Engineer: The target is a bacterial addiction module toxin of the HicA family: MSKLPIIKARQLFKVLKLLGFTQTHGKGSHFFFAHPDGRTTVVPVHPKEDIGKGLLRAILRDIEISVDRLNDLLKSKL

The starting minibinder is: PPIDYERLAREIARELVRARREGRMSRADRERLVREKVERLRPLRDVPLEAVFYVFQLIFENVEEMLGFMASELEEVIENTFHAFMREYRRRHA

Co-folded model of the target and the binder:
Amino acid sequence: MSKLPIIKARQLFKVLKLLGFTQTHGKGSHFFFAHPDGRTTVVPVHPKEDIGKGLLRAILRDIEISVDRLNDLLKSKL
Amino acid sequence: PPIDYERLAREIARELVRARREGRMSRADRERLVREKVERLRPLRDVPLEAVFYVFQLIFENVEEMLGFMASELEEVIENTFHAFMREYRRRHA
Repeated sequence: MSKLPIIKARQLFKVLKLLGFTQTHGKGSHFFFAHPDGRTTVVPVHPKEDIGKGLLRAILRDIEISVDRLNDLLKSKL
Repeated sequence: PPIDYERLAREIARELVRARREGRMSRADRERLVREKVERLRPLRDVPLEAVFYVFQLIFENVEEMLGFMASELEEVIENTFHAFMREYRRRHA
């Protein structure tokens, strides 16, 4: 059973781009992403902080991928 | 009548900031706030996606402006409100 990874926002941005999400608009520390199929999410950027596990789980639910899929995508682009 | 996005965002931000100032932000309190704010935002269920994003950006901005910083518990409430609202929004627009 795969563990939820500890990652920063920039690593998540790369995963979102690989999945076909586009950063649509953002101001300040919150960035909104949309996929052509209607999926959306919001990612806070705190440059030196890891993404909180609760938030990361919510984002994975929004973008409809498993922890295993996330880990695979992170390995391909780390 | 047309939706005043700026007023809606400002009112929601004021309500969130007041809730923080007046009481504890327990897990149950935050969950209740999410449900309440999803309901407050139901007029947005039929507006363009760009307007939804705009309103949420304004909520984040207004909270940060009113407090002078982004309180992490309110950031979480707004993020969870966004996630919950967007699940319903997608269902309506699927």

Analyst: Every structure and binding effect here is computed, not measured.

Engineer: In the first trial, does changing the binder's Asn62 to Asp enhance binding?

Analyst: No, predicted binding is about the same, so the parent stays. Neither side chain makes steady target contact from this spot on helix 3, although the binder's Gln57 picks up contact with target Lys27.

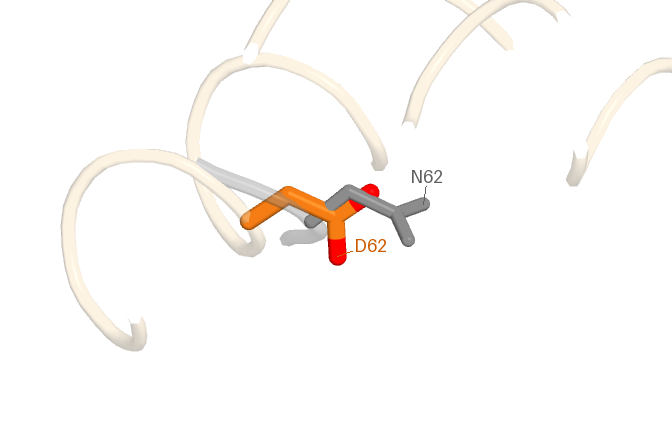
Asn62 to Asp, with the old side chain gray and the new orange; target residues, blue in close-ups, are too distant to appear. Dashes in these pictures mark polar contacts in a single prediction; a bond that most other predictions lack is treated as absent in the text.

Engineer: Is Gln57 to Leu an upgrade over the parent?

Analyst: No, it's a predicted downgrade. Gln57, on helix 3, lies against target His25 and hydrogen-bonds to it. Leucine cannot make that bond, which may be why the variant finds no reliable binding position.

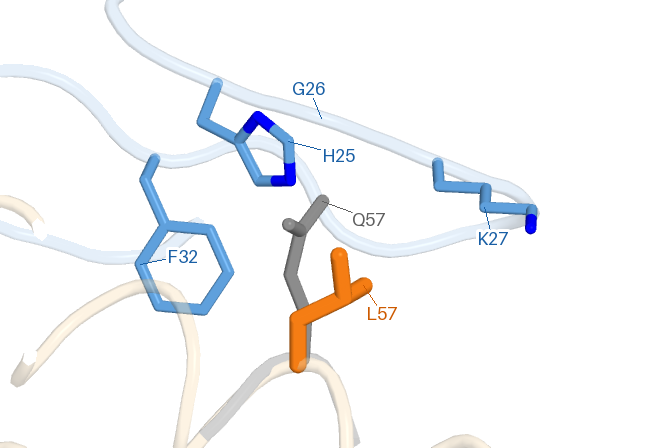
Gln57 to Leu, beside target His25, Gly26, Lys27 and Phe32.

Engineer: Is complex formation favoured or disfavoured by Leu49 to Phe?

Analyst: Disfavoured, in the model. Leu49, also on helix 3, rests on Thr40 in a target strand. The variant's placement is uncertain, and the ring may be too bulky there.

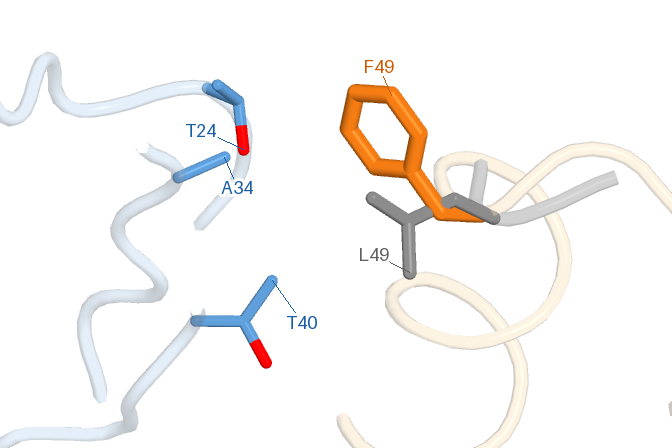
Leu49 to Phe, near target Thr24, Ala34 and Thr40.

Engineer: Are Phe82 to Trp and Arg90 to Lys tolerated together without loss of affinity?

Analyst: No, predicted affinity drops and the docking becomes unreliable. On helix 4, Phe82 covers target Phe32, Thr41 and Val42, while Arg90 touches target Gly38 and Arg39 and forms a salt bridge with Glu64. Either the larger ring or the shorter cation could be responsible.

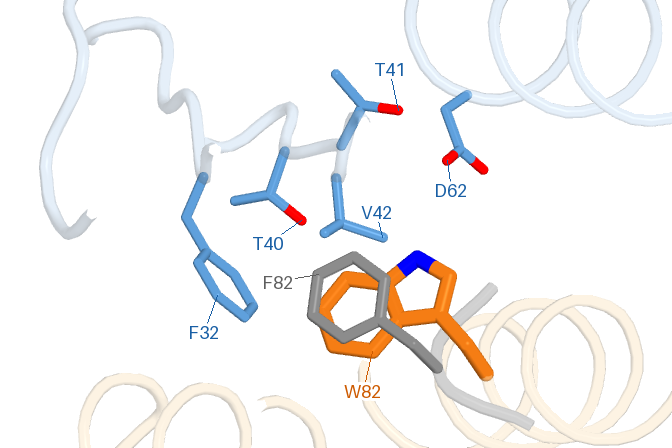
Phe82 to Trp, among target Phe32, Thr40, Thr41 and Val42.

Engineer: Does Arg90 to Gln enhance binding?

Analyst: No, it reduces predicted binding, and no dependable complex emerges. Glutamine is shorter and neutral, so losing the salt bridge to target Glu64 is a plausible cause.

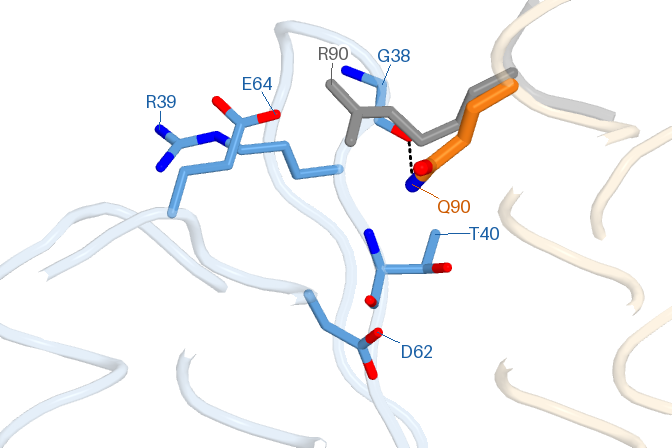
Arg90 to Gln, near target Gly38, Arg39 and Glu64.

Engineer: Is Gln57 to Leu with Glu61 to Asp an upgrade?

Analyst: No, it's a computed downgrade, with no settled placement. The binder's Glu61, on helix 3, has no lasting target contact. Leu57 already does worse alone, and Asp61 doesn't rescue it.

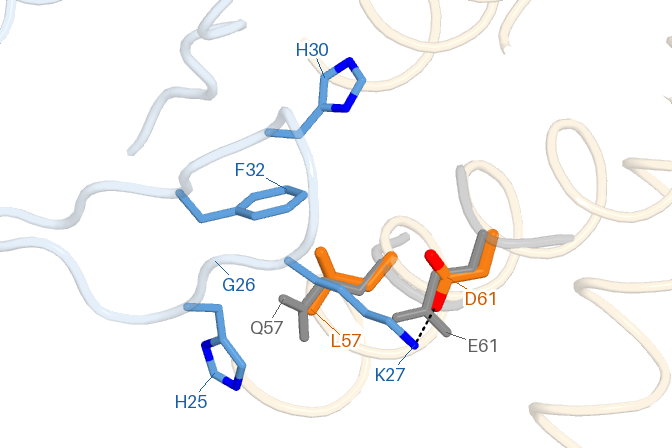
Gln57 to Leu and Glu61 to Asp, near target His25, Lys27, His30 and Phe32.

Engineer: Do Phe60 to Ile and Arg90 to Thr favour or disfavour the complex?

Analyst: They are predicted to disfavour it, leaving the binder's position in doubt. Phe60, on helix 3, lies against target His30 and Phe32. The pair removes both that ring and the charge facing target Glu64, so the effects can't be separated.

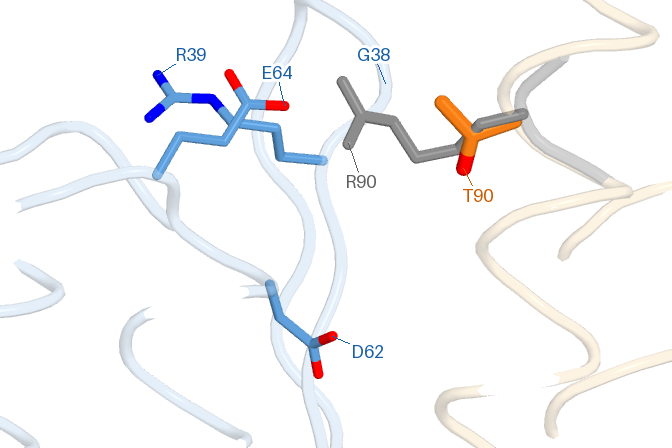
Arg90 to Thr, overlaid on the parent's pose, near target Gly38, Arg39 and Glu64.

Engineer: Is Phe60 to Gln tolerated?

Analyst: No, modelled affinity falls and the fit is uncertain. A flexible polar amide probably cannot replace a flat hydrophobic face against the rings of target His30 and Phe32.

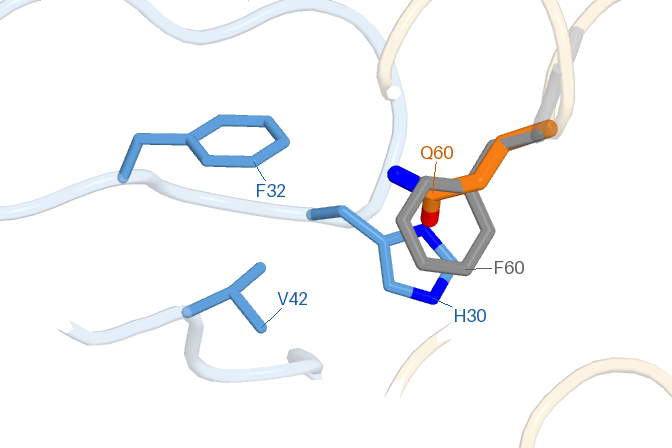
Phe60 to Gln, overlaid on the parent's pose, near target His30, Phe32 and Val42.

Engineer: Do Phe53 to Leu and Phe60 to Leu enhance binding?

Analyst: No, they reduce expected binding, with no trustworthy docking. Phe53, on helix 3, covers target Phe32, Ala34 and Thr40. Both positions stay hydrophobic, which suggests that ring size or shape matters at one or both.

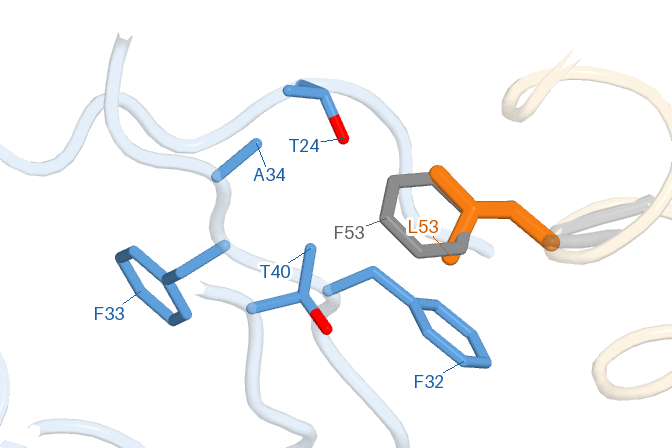
Phe53 to Leu, overlaid on the parent's pose, near target Phe32, Ala34 and Thr40.

Engineer: Is His83 to Tyr an upgrade?

Analyst: Yes, it's a predicted upgrade and becomes the parent. His83, on helix 4, touches Ala58, Ile59 and Asp62 of a target helix and hydrogen-bonds to Asp62. Tyrosine instead meets target Thr41, Val42, Leu55 and Ala58, and hydrogen-bonds to the Val42 backbone. Bridging strand and helix may explain the gain, which comes even though the binder's Gln57 loses its hold on target His25.

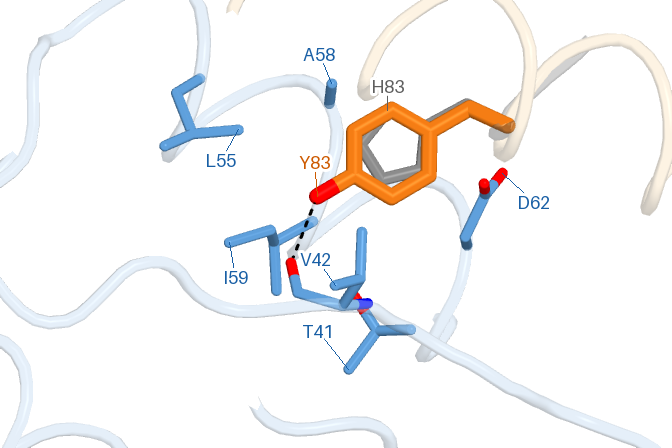
His83 to Tyr, among target Thr41, Val42, Leu55, Ala58 and Asp62.

Engineer: Is the complex favoured or disfavoured by Gln57 to Gly with Phe82 to Trp?

Analyst: Strongly disfavoured in the prediction, which yields no reliable arrangement. Gln57 only grazes target Gly26, Lys27 and Phe32 in this parent, but glycine can destabilize a helix. Tryptophan may crowd the patch at target Phe32, Thr41 and Val42, though again it isn't tested alone.

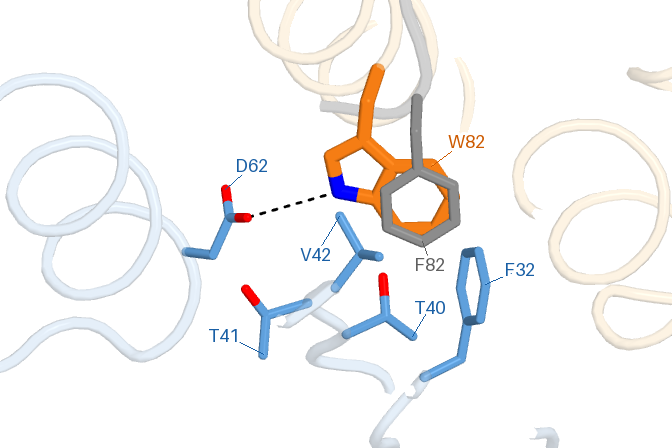
Phe82 to Trp, beside target Phe32, Thr40, Thr41 and Val42.

Engineer: Is Glu79 to Leu tolerated?

Analyst: Yes, and predicted affinity even improves greatly, so this is the new parent. Glu79, on helix 4, presses a charge against the nonpolar target residues Pro44 and Leu55. Leucine keeps those contacts and adds Val42, probably matching the patch without the cost of stripping water from a carboxylate. The binder's Phe53 also gains target His25, while Tyr83 loses target Thr41.

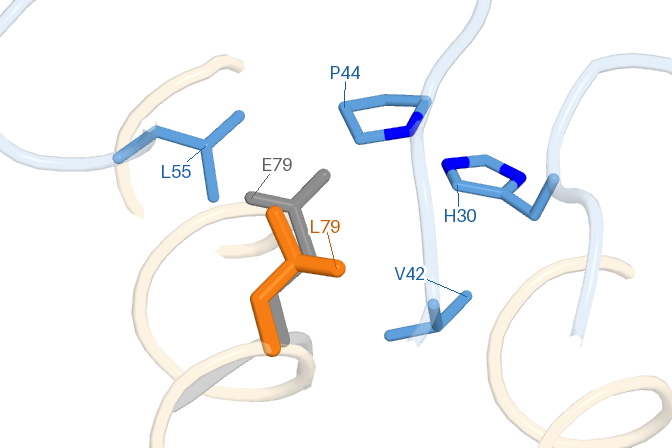
Glu79 to Leu, against target Val42, Pro44 and Leu55.

Engineer: Do Gln57 to Ser and Phe82 to Tyr enhance binding?

Analyst: No, they sharply reduce computed binding. Gln57 now hydrogen-bonds to the target's Lys27 backbone and leans on Phe32, whereas serine only brushes Phe32. Tyr82 keeps the ring's contacts and adds a hydrogen bond to target Thr40, but the binder's Arg87 loses a salt bridge to target Asp62. Serine's short reach or a poorly accommodated hydroxyl could each contribute.

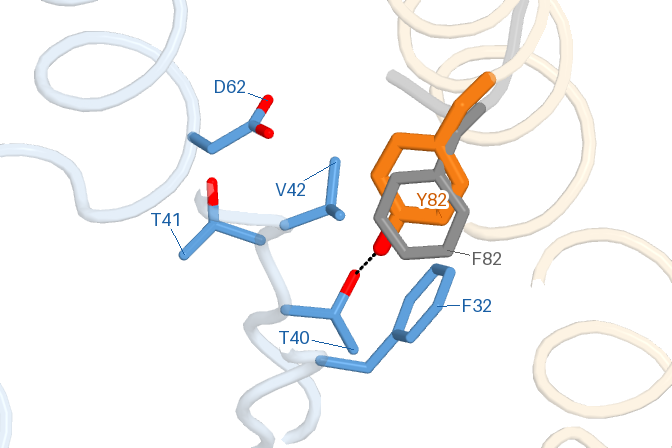
Phe82 to Tyr, near target Phe32, Thr40, Thr41 and Val42.

Engineer: Is Phe53 to His an upgrade?

Analyst: No, it's a large predicted downgrade. Phe53 spans target Thr24, His25, Phe32, Ala34 and Thr40. Histidine hydrogen-bonds to both threonines but loses Ala34. The binder's Arg87 also loses its bridge to target Asp62, and Arg90 leaves target Gly38. Hydrophobic coverage seems worth more here than new hydrogen bonds.

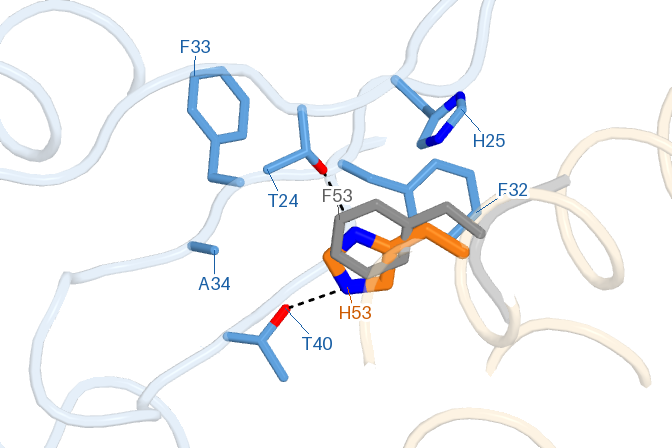
Phe53 to His, among target Thr24, His25, Phe32, Ala34 and Thr40.

Engineer: Do Leu79 to Asp and Tyr83 to Arg favour or disfavour the complex?

Analyst: They heavily disfavour it in the model. Asp79 loses target Leu55 and only skims Val42 and Pro44. Arg83 gives up target Val42 and Leu55, keeps Ala58 and forms a salt bridge with Asp62. Returning a charge to the nonpolar patch is a likely cost, though both mutations change contacts.

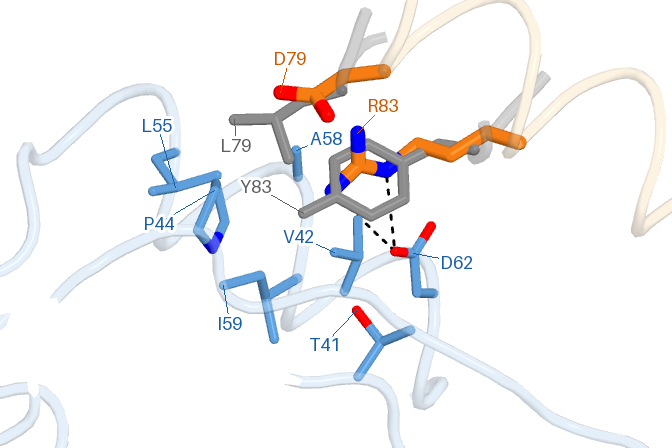
Leu79 to Asp and Tyr83 to Arg, near target Val42, Pro44, Leu55, Ala58 and Asp62.

Engineer: Are Tyr54 to Arg and Tyr83 to Arg tolerated?

Analyst: Yes, predicted affinity even improves, and both pass into the parent. Tyr54, on helix 3, just grazes target His25, and Arg54 makes no steady contact. Arg83 again trades the Val42 backbone bond for the salt bridge to target Asp62, pointing to Asp79 as the previous trial's problem.

Elsewhere, the binder's Phe53 loses target His25, Leu79 loses target Leu55, and Arg87 no longer sits near the like-charged target Arg61. Better charge pairing may help, but neither mutation can take sole credit.

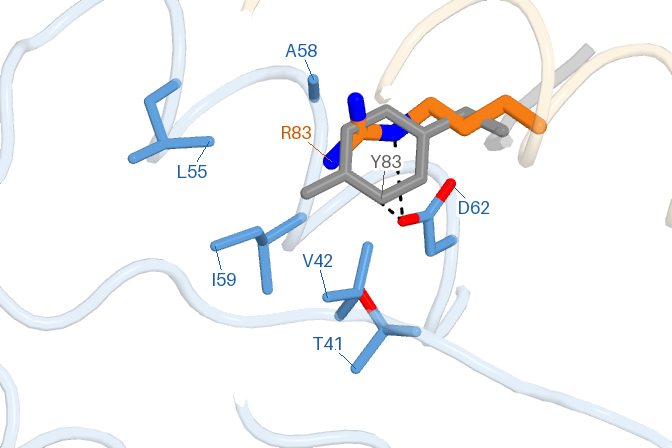
Tyr83 to Arg, near target Val42, Leu55, Ala58 and Asp62.

Engineer: Does Glu75 to Tyr enhance binding?

Analyst: No, it greatly reduces predicted binding, so the parent stays. Glu75, on helix 4, hydrogen-bonds to target His30 and rests against Pro44. No convincing complex emerges with tyrosine, whose bulky ring probably cannot reproduce that polar contact.

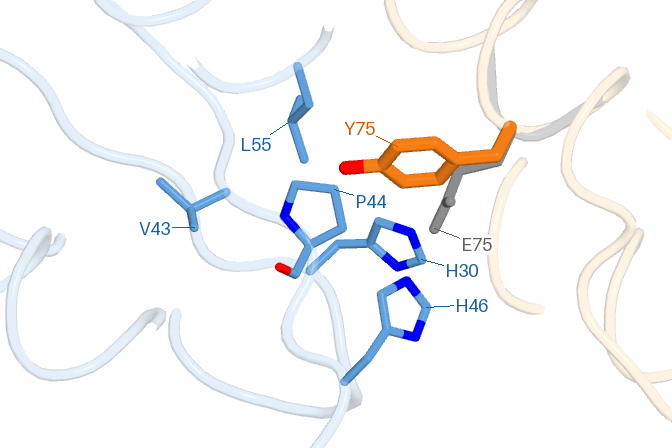
Glu75 to Tyr, overlaid on the parent's pose, near target His30, Pro44 and His46.

Engineer: Which design is best overall?

Analyst: The one carrying Tyr54 to Arg, Glu79 to Leu and His83 to Arg. It is predicted to bind far better than the start, with a confidently modelled interface: PPIDYERLAREIARELVRARREGRMSRADRERLVREKVERLRPLRDVPLEAVFRVFQLIFENVEEMLGFMASELEEVILNTFRAFMREYRRRHA

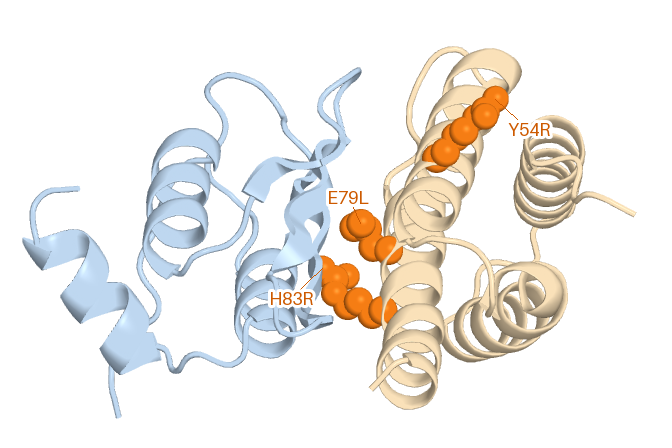
The final complex, with the target pale blue, the binder pale orange and side chains that differ from the start as orange spheres.

Engineer: What does this target want from a binder?

Analyst: The predictions favour hydrophobic coverage of its strands by helices 3 and 4. That means phenylalanines at binder positions 53, 60 and 82 around target Phe32, Leu79 against target Val42 and Pro44, and Leu49 on target Thr40. The binder's Phe56 and Met86 also contribute contacts but go untested.

Around that core, they favour polar side chains with reach: Gln57 to the target's Lys27 backbone, Glu75 to target His30 and Arg90 to target Glu64. Position 83 accepts tyrosine bonding to the target's Val42 backbone or, in the best design alongside Arg54, arginine pairing with target Asp62.

They argue against an acid at binder position 79, polar replacements at 53 or 60, bulky rings at 49 or 75, and giving up Gln57 or Arg90. Larger rings at 82 also look unpromising, though they appear only alongside other mutations.